# Fitting a two-helix minibinder to a DjlA domain

The binder covers a largely helical surface, with hydrophobic side chains bordered by charged ones, on a co-chaperone DjlA N-terminal domain-containing protein from Gammaproteobacteria.

Target sequence: MATEKKPGILKDIGAAVRDLFASNKIDDAERLTLEVLFGLLGALARADSIVTSHETDLVNSLMDELDLAIAGRRVAKESFDRGRQNQLDAKTEINRFLVAYPVGTPEVGKLYDALLRLAAADGRIRPREVEFLEVVTIALGFTADTLKARLKIIAPSAL

Starting binder: SPVFAPLSPPERRFAYRLLAAALFLWGYDALERGVEPSEEEARRAEREIERIIMRHFERQRRRR

Predicted structure:
Amino acid sequence: MATEKKPGILKDIGAAVRDLFASNKIDDAERLTLEVLFGLLGALARADSIVTSHETDLVNSLMDELDLAIAGRRVAKESFDRGRQNQLDAKTEINRFLVAYPVGTPEVGKLYDALLRLAAADGRIRPREVEFLEVVTIALGFTADTLKARLKIIAPSAL
Amino acid sequence: SPVFAPLSPPERRFAYRLLAAALFLWGYDALERGVEPSEEEARRAEREIERIIMRHFERQRRRR
Repeated sequence: MATEKKPGILKDIGAAVRDLFASNKIDDAERLTLEVLFGLLGALARADSIVTSHETDLVNSLMDELDLAIAGRRVAKESFDRGRQNQLDAKTEINRFLVAYPVGTPEVGKLYDALLRLAAADGRIRPREVEFLEVVTIALGFTADTLKARLKIIAPSAL
Repeated sequence: SPVFAPLSPPERRFAYRLLAAALFLWGYDALERGVEPSEEEARRAEREIERIIMRHFERQRRRR
């Protein structure tokens, strides 16, 4: 069974959002989480050398056309652009997150899970992206084996 | 998604990531507003995002 009747990208992403921002109020710590997540996604997009066009313009156009009226959209866009344009150091962003949510807390696992689900959205992760994600994995305090173990669950054919 | 089938493999990979990211932000926006979107609203958002992404790639191809 391909993907016709299964929960697809919409249900996977909805679950990631609810899990990452569970019943707690949206606050400054959750905005930090959005910043770090999208900054790392931008850096990941840069690691994929196959996509070299000005994707920043597409992201901006997409945000504008969705008529999203909230500060979260602006934060995510700005963070993604910084990551894509090599204006963000992944380890520095992860350390900033870890000040709020230390290694071993559930929030670290939820951030990592959301990142991997978004990275594997098309079902594949390229070698250069794996290298980047390995750096992220270690910086978040996981063991080197964790990336492959999690991807076997989230996107079994990604590697 | 069959909507992205006309794209090249690199373009299609980028399109799926943008779709996932945009759906994430759409869902975050709903939570920030205190809204629980219906399944129908979510599917409508997905189709709109897909349309926007495809419009961009079609425009890029004409400039070549």

Every structure and outcome here is computed, and none is measured. Each variant is compared with the parent sequence, the best design so far. Substitutions are always in the binder.

## L23V + F24H

What follows from L23V + F24H in helix 1? The modelled interaction gets weaker, with no reliable placement of the binder. Binder L23 touches the target's L10 and I13, while F24 fills a greasy patch including V17, F21, F38 and L118. Shorter valine and polar histidine may both suit these surfaces less well.

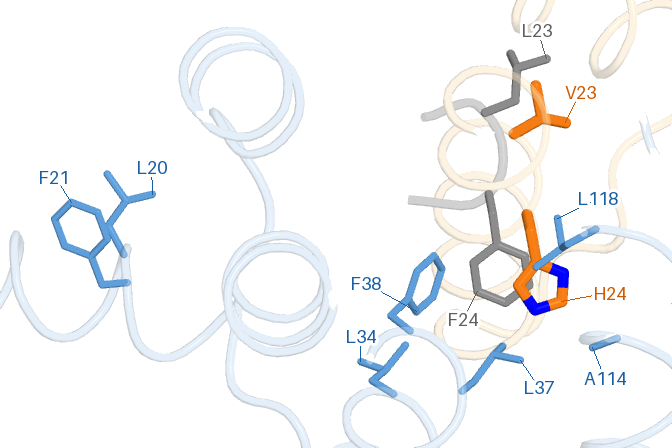
L23V + F24H near target F21, F38 and L118, with old side chains gray, new ones orange and target residues blue. Each close-up shows one of several predicted models, with close polar atoms joined by dashes; the text follows the consensus of the predictions, so the two can differ.

## R17N + A22L

Does helix 1 benefit from R17N + A22L? The pair is expected to hurt, and the binding mode becomes uncertain. Binder R17 forms a salt bridge with target E129 and a hydrogen bond to the A119 backbone. Asparagine lacks that charge and reach, while leucine might crowd target L62, which alanine already touches.

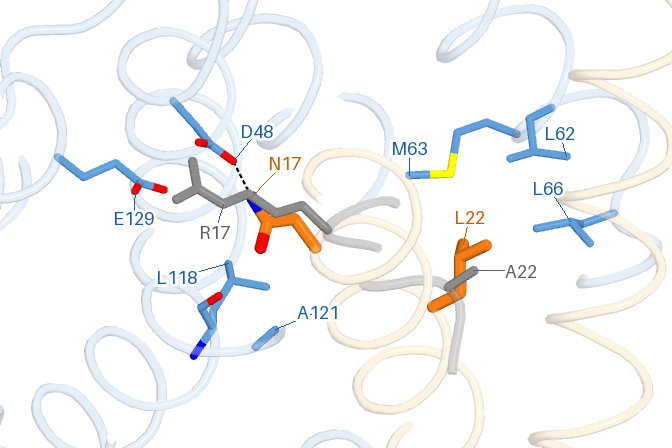
R17N + A22L near target L62, L118 and E129.

## G27F + I52R

How about G27F + I52R, one in each helix? The modelled interaction gets stronger. Glycine only grazes target V17, whereas phenylalanine covers L10, I13, G14 and V17. Arginine keeps isoleucine's contact with target L62 and adds a salt bridge and backbone hydrogen bond to E65. Either could explain the gain, and both are carried forward.

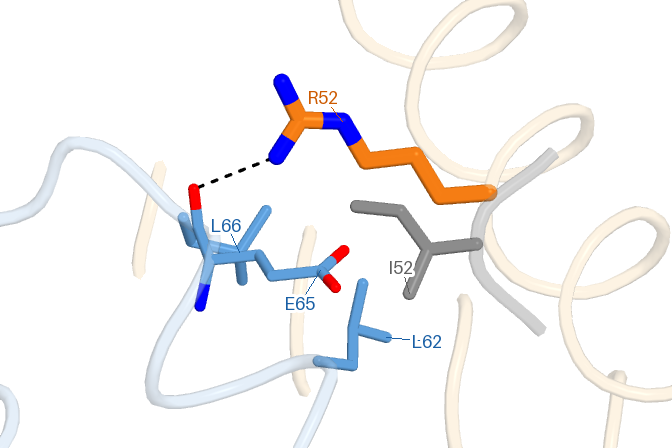
I52R beside target L62, E65 and L66.

## E32D + I53V

Does shortening two side chains with E32D + I53V matter? The modelled interaction is essentially unchanged, so the parent sequence stays. Binder E32 has no steady partner, and aspartate lies near the target's similarly charged E30. In helix 2, valine touches target L62 just as isoleucine does.

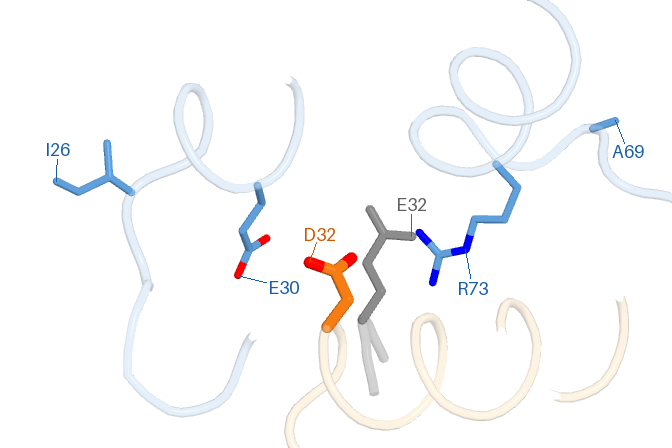
E32D near target I26, E30 and R73.

## F24I + E46D

What happens with F24I + E46D? This is expected to hurt badly, and no dependable complex emerges. Isoleucine is hydrophobic but may not fill the aromatic ring's patch. In helix 2, binder E46 rests against target L10, and aspartate brings the charge closer to the backbone and favors helices less.

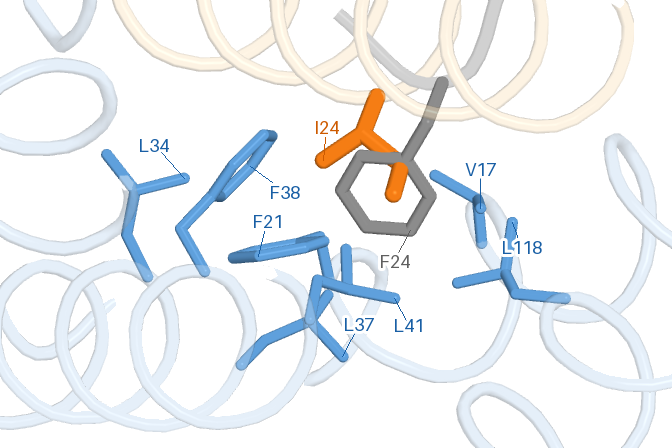
F24I among target V17, F21, F38 and L118.

## A22V + E46D

And A22V + E46D? The modelled interaction gets much weaker, again without a settled arrangement. Binder A22 only brushes target L66, so it has little contact to lose. Suspicion falls on the recurring E46D, though branched valine could also strain helix 1.

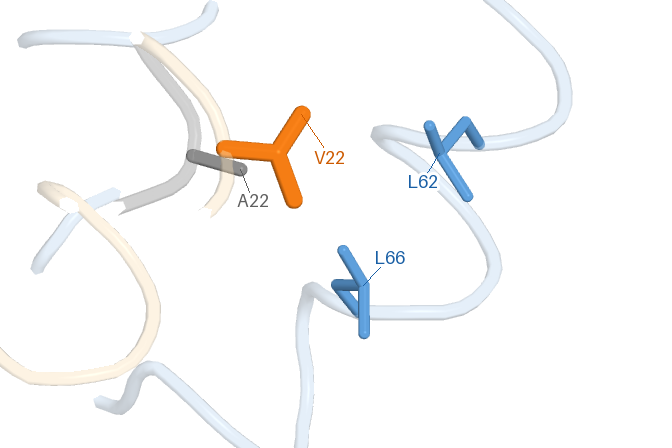
A22V beside target L62 and L66.

## F24H + I49V

Can the binder accommodate F24H + I49V? A large loss is predicted, and its position becomes unclear. Valine shortens the helix 2 side chain touching target L66. The likelier problem is histidine, since burying its polar nitrogens in F24's hydrophobic patch would be costly.

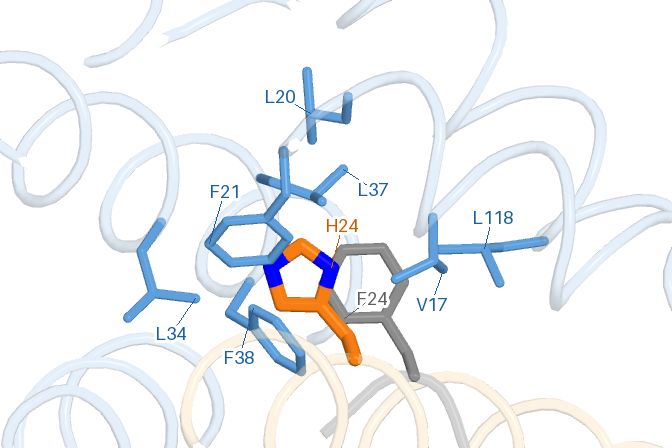
F24H among target V17, F21, L37 and F38.

## R17N + R52V

What does R17N + R52V do? The modelled interaction weakens, leaving no trustworthy placement. These binder arginines pair with target E129 and E65, respectively. Neither replacement can form a salt bridge, so both losses may contribute.

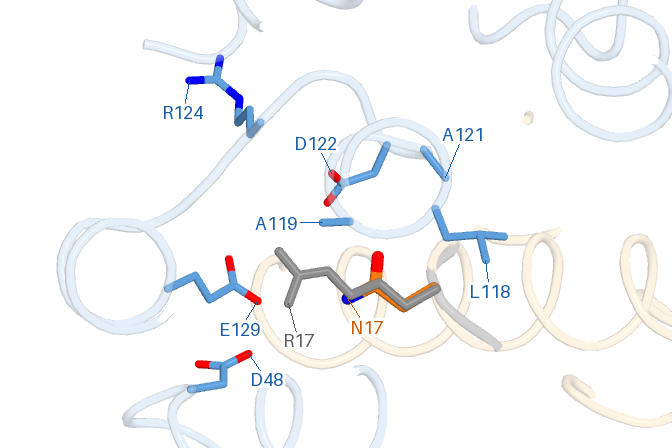
R17N near target A119, D122 and E129.

## F14W + R17N

How does F14W + R17N fare in helix 1? It is expected to hurt, with the binding mode unresolved. Tryptophan may be bulky for the space F14 occupies beside target E55, L58 and V59. However, R17N keeps accompanying losses, so tryptophan cannot be judged separately.

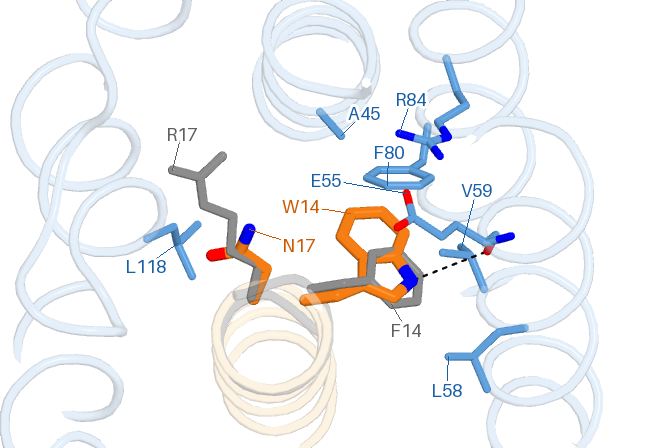
F14W + R17N near target E55, L58, F80 and L118.

## A22T + L31K

What comes of A22T + L31K, both in helix 1? These substitutions are expected to help, and both join the parent sequence. Threonine touches target L62 and L66, where alanine only skims L66. Lysine preserves leucine's contact with target F21 and adds a salt bridge to E30, despite nearby K25. Its hydrocarbon stem and charged tip plausibly suit this mixed surface.

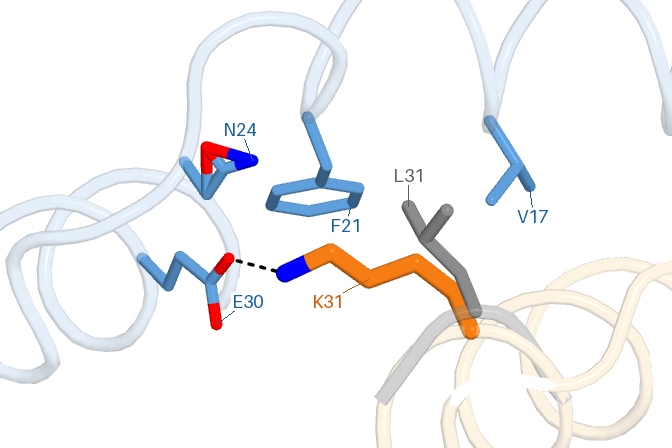
L31K near target V17, F21 and E30.

## T22V + R52Y

Where does T22V + R52Y lead? The modelled interaction gets weaker. Valine keeps threonine's contact with target L62 but loses L66. Tyrosine lies against target L62 and E65 without arginine's salt bridge, a plausible cost. The binder also loses D29's hydrogen bond to the target's A69 backbone.

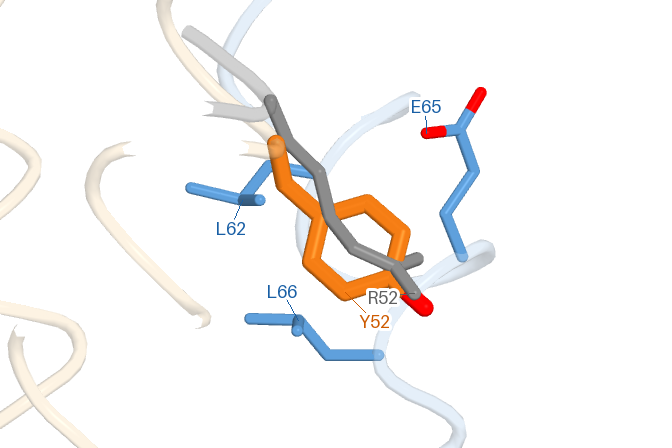
R52Y beside target L62, E65 and L66.

## E32R + H56V

Does E32R + H56V shift the balance? The predicted strength hardly moves, and neither is kept. Arginine removes a negative charge near target D27 and E30 and touches I26 and A71. In helix 2, valine extends histidine's contact with target L58 to S61, L62 and E65. Contacts lost by binder L18, A20 and L25 may offset these gains.

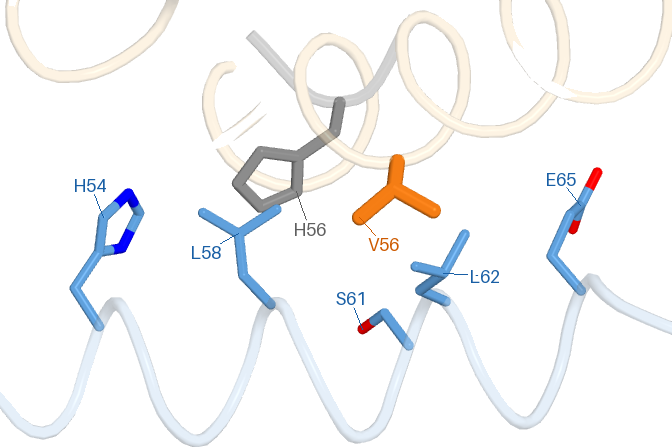
H56V near target L58, S61, L62 and E65.

## R52I + Q60H

What about R52I + Q60H in helix 2? The pair is expected to hurt. Histidine preserves glutamine's hydrogen bond to target H54, which points to position 52. Isoleucine touches target L62, E65 and L66 but forms no salt bridge. Binder R55 pairs with E65 instead, while K31 loses its bridge to target E30.

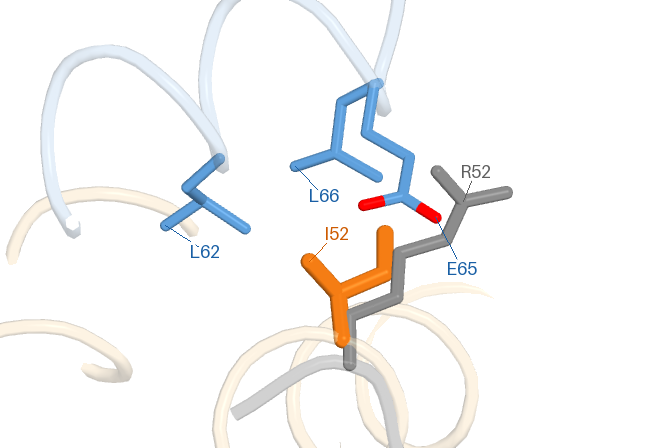
R52I beside target L62, E65 and L66.

## A20V + E46A

How does the complex respond to A20V + E46A? The modelled interaction gets much stronger, and both are carried forward. In helix 1, valine touches target I13 and L118, where alanine touches I9 and I13. Alanine at 46 keeps the contact with target L10 without a charge beside that leucine. Binder F14 also gains target L41, A45 and F80, suggesting that helix 1 settles differently.

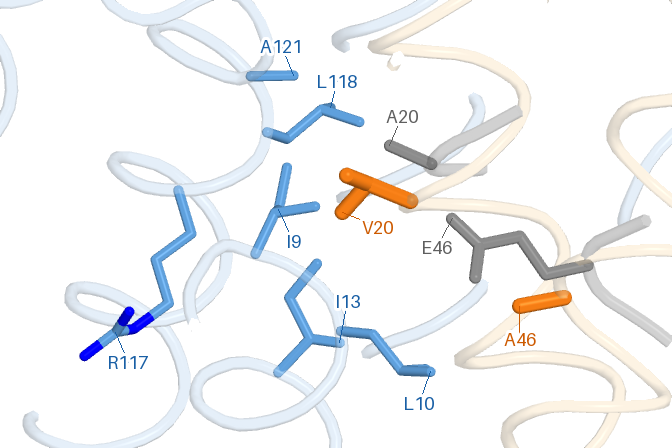
A20V + E46A near target L10, I13 and L118.

## W26V + E39D

What is the effect of W26V + E39D, one in each helix? They are expected to hurt considerably. Tryptophan and valine both only graze target L68, and neither acid at 39 has a steady partner. Binder F24 trades target A114 for F21, but the contacts do not explain so large a loss. The binder's own fold might suffer.

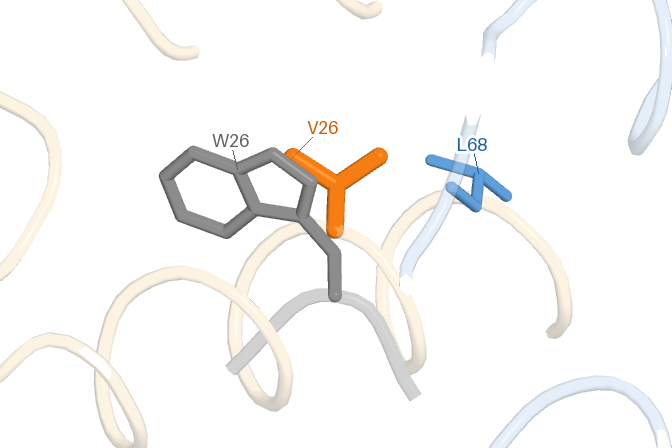
W26V near target L68.

## V20A + H56S

What results from V20A + H56S? The modelled interaction becomes far weaker. Alanine gives up target L118, and serine loses histidine's contacts with target D57 and L58. Binder F14 also leaves target L41, A45 and F80. Those contacts arrive and depart with V20, suggesting that it helps seat helix 1, although H56S may share the cost.

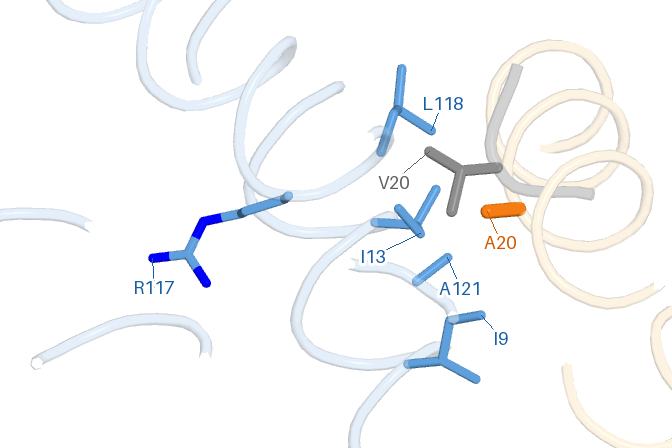
V20A near target I9, I13 and L118.

## L25H + Y28I

Does L25H + Y28I make a difference in helix 1? The modelled interaction stays about level, and the parent sequence stands. Histidine retains leucine's contacts with target L34, F38, L68 and G72, losing M63. Isoleucine matches tyrosine against target F21, E30 and L34, so an aromatic ring seems optional there.

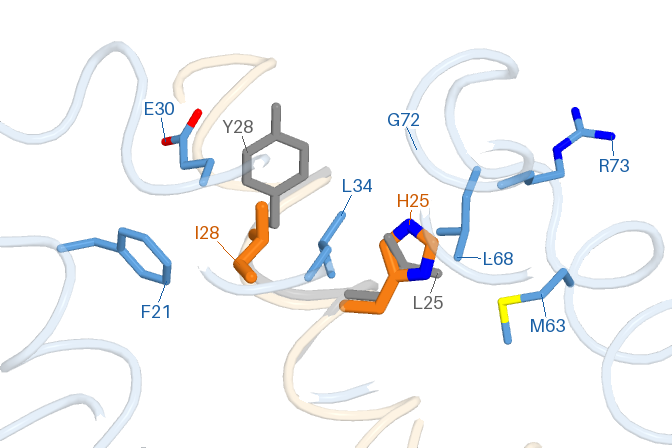
L25H + Y28I near target F21, L34, M63 and L68.

## Y28E + K31A

And Y28E + K31A? A sharp weakening is predicted, with no credible placement. Glutamate puts negative charge where tyrosine meets target F21, L34 and acidic E30. Alanine removes lysine's salt bridge to E30 and hydrogen bond to the F21 backbone. Repulsion and lost pairing may compound each other.

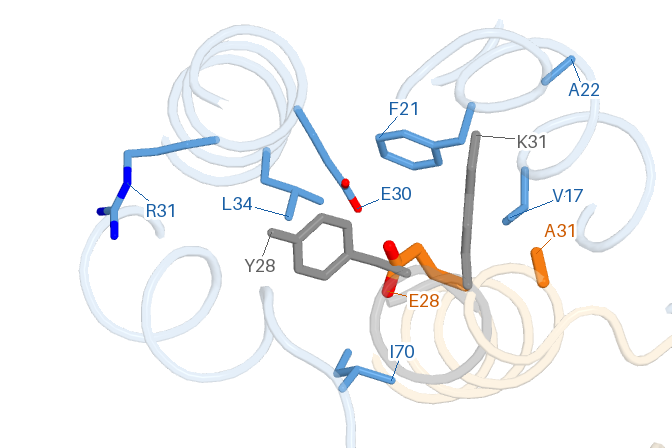
Y28E + K31A near target F21, E30 and L34.

## D29I + H56L

What do the hydrophobic substitutions D29I + H56L bring? The modelled interaction gets weaker. In helix 1, isoleucine keeps contact with target L68 but cannot make aspartate's hydrogen bond to the A69 backbone. Leucine spreads over target L58, S61, L62 and E65, much as valine does in an earlier, neutral variant. The lost hydrogen bond is therefore a reasonable suspect.

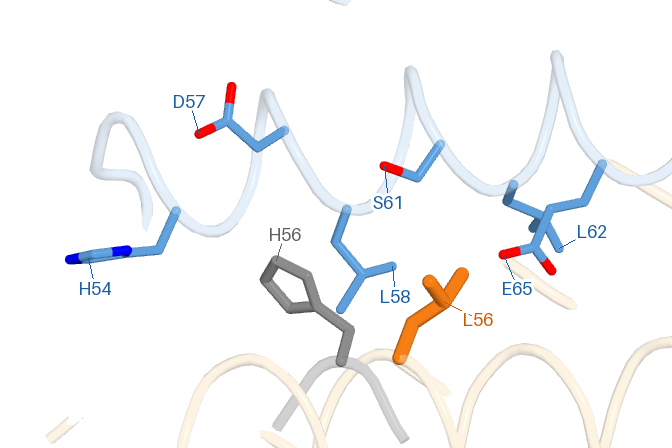
H56L near target L58, S61, L62 and E65.

## What this target wants

The best design carries A20V + T22 in place of alanine + G27F + L31K + E46A + I52R. Its interface is confidently modelled, and it is predicted to bind much more strongly than the starting binder.

Final binder: SPVFAPLSPPERRFAYRLLVATLFLWFYDAKERGVEPSEEEARRAAREIERRIMRHFERQRRRR

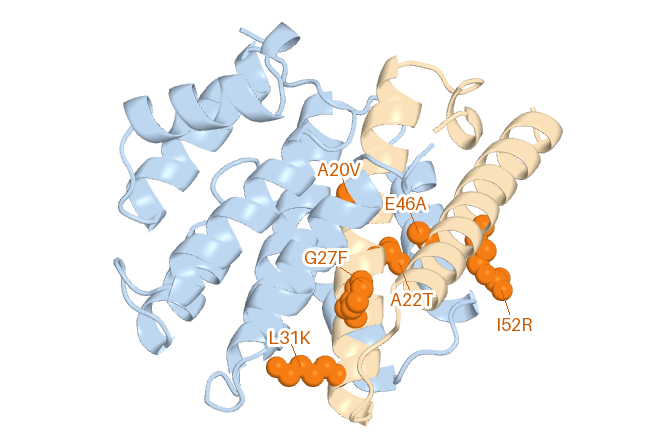
The final complex, with the target pale blue, the binder pale orange and side chains that differ from the start as orange spheres.

Because substitutions come in pairs, individual preferences remain inferences. The predictions favor a hydrophobic face on binder helix 1: F14 toward target L41 and F80, V20 against I13 and L118, F24 against V17 and L37, and F27 against V17 and F21. Threonine suits binder position 22 beside target L62, and alanine suits 46 beside L10. Position 25 appears to accept leucine or histidine, and 28 tyrosine or isoleucine.

Around that face, they favor long, positive binder side chains, with R17, K31 and R52 meeting target E129, E30 and E65, respectively. Binder D29 adds a hydrogen bond to the target's backbone.

The predictions argue against replacing those polar anchors or F24, shrinking V20, or placing glutamate at 28 or aspartate at 46. They also urge caution with binder W26 and E39, which hardly meet the target but are costly to change together.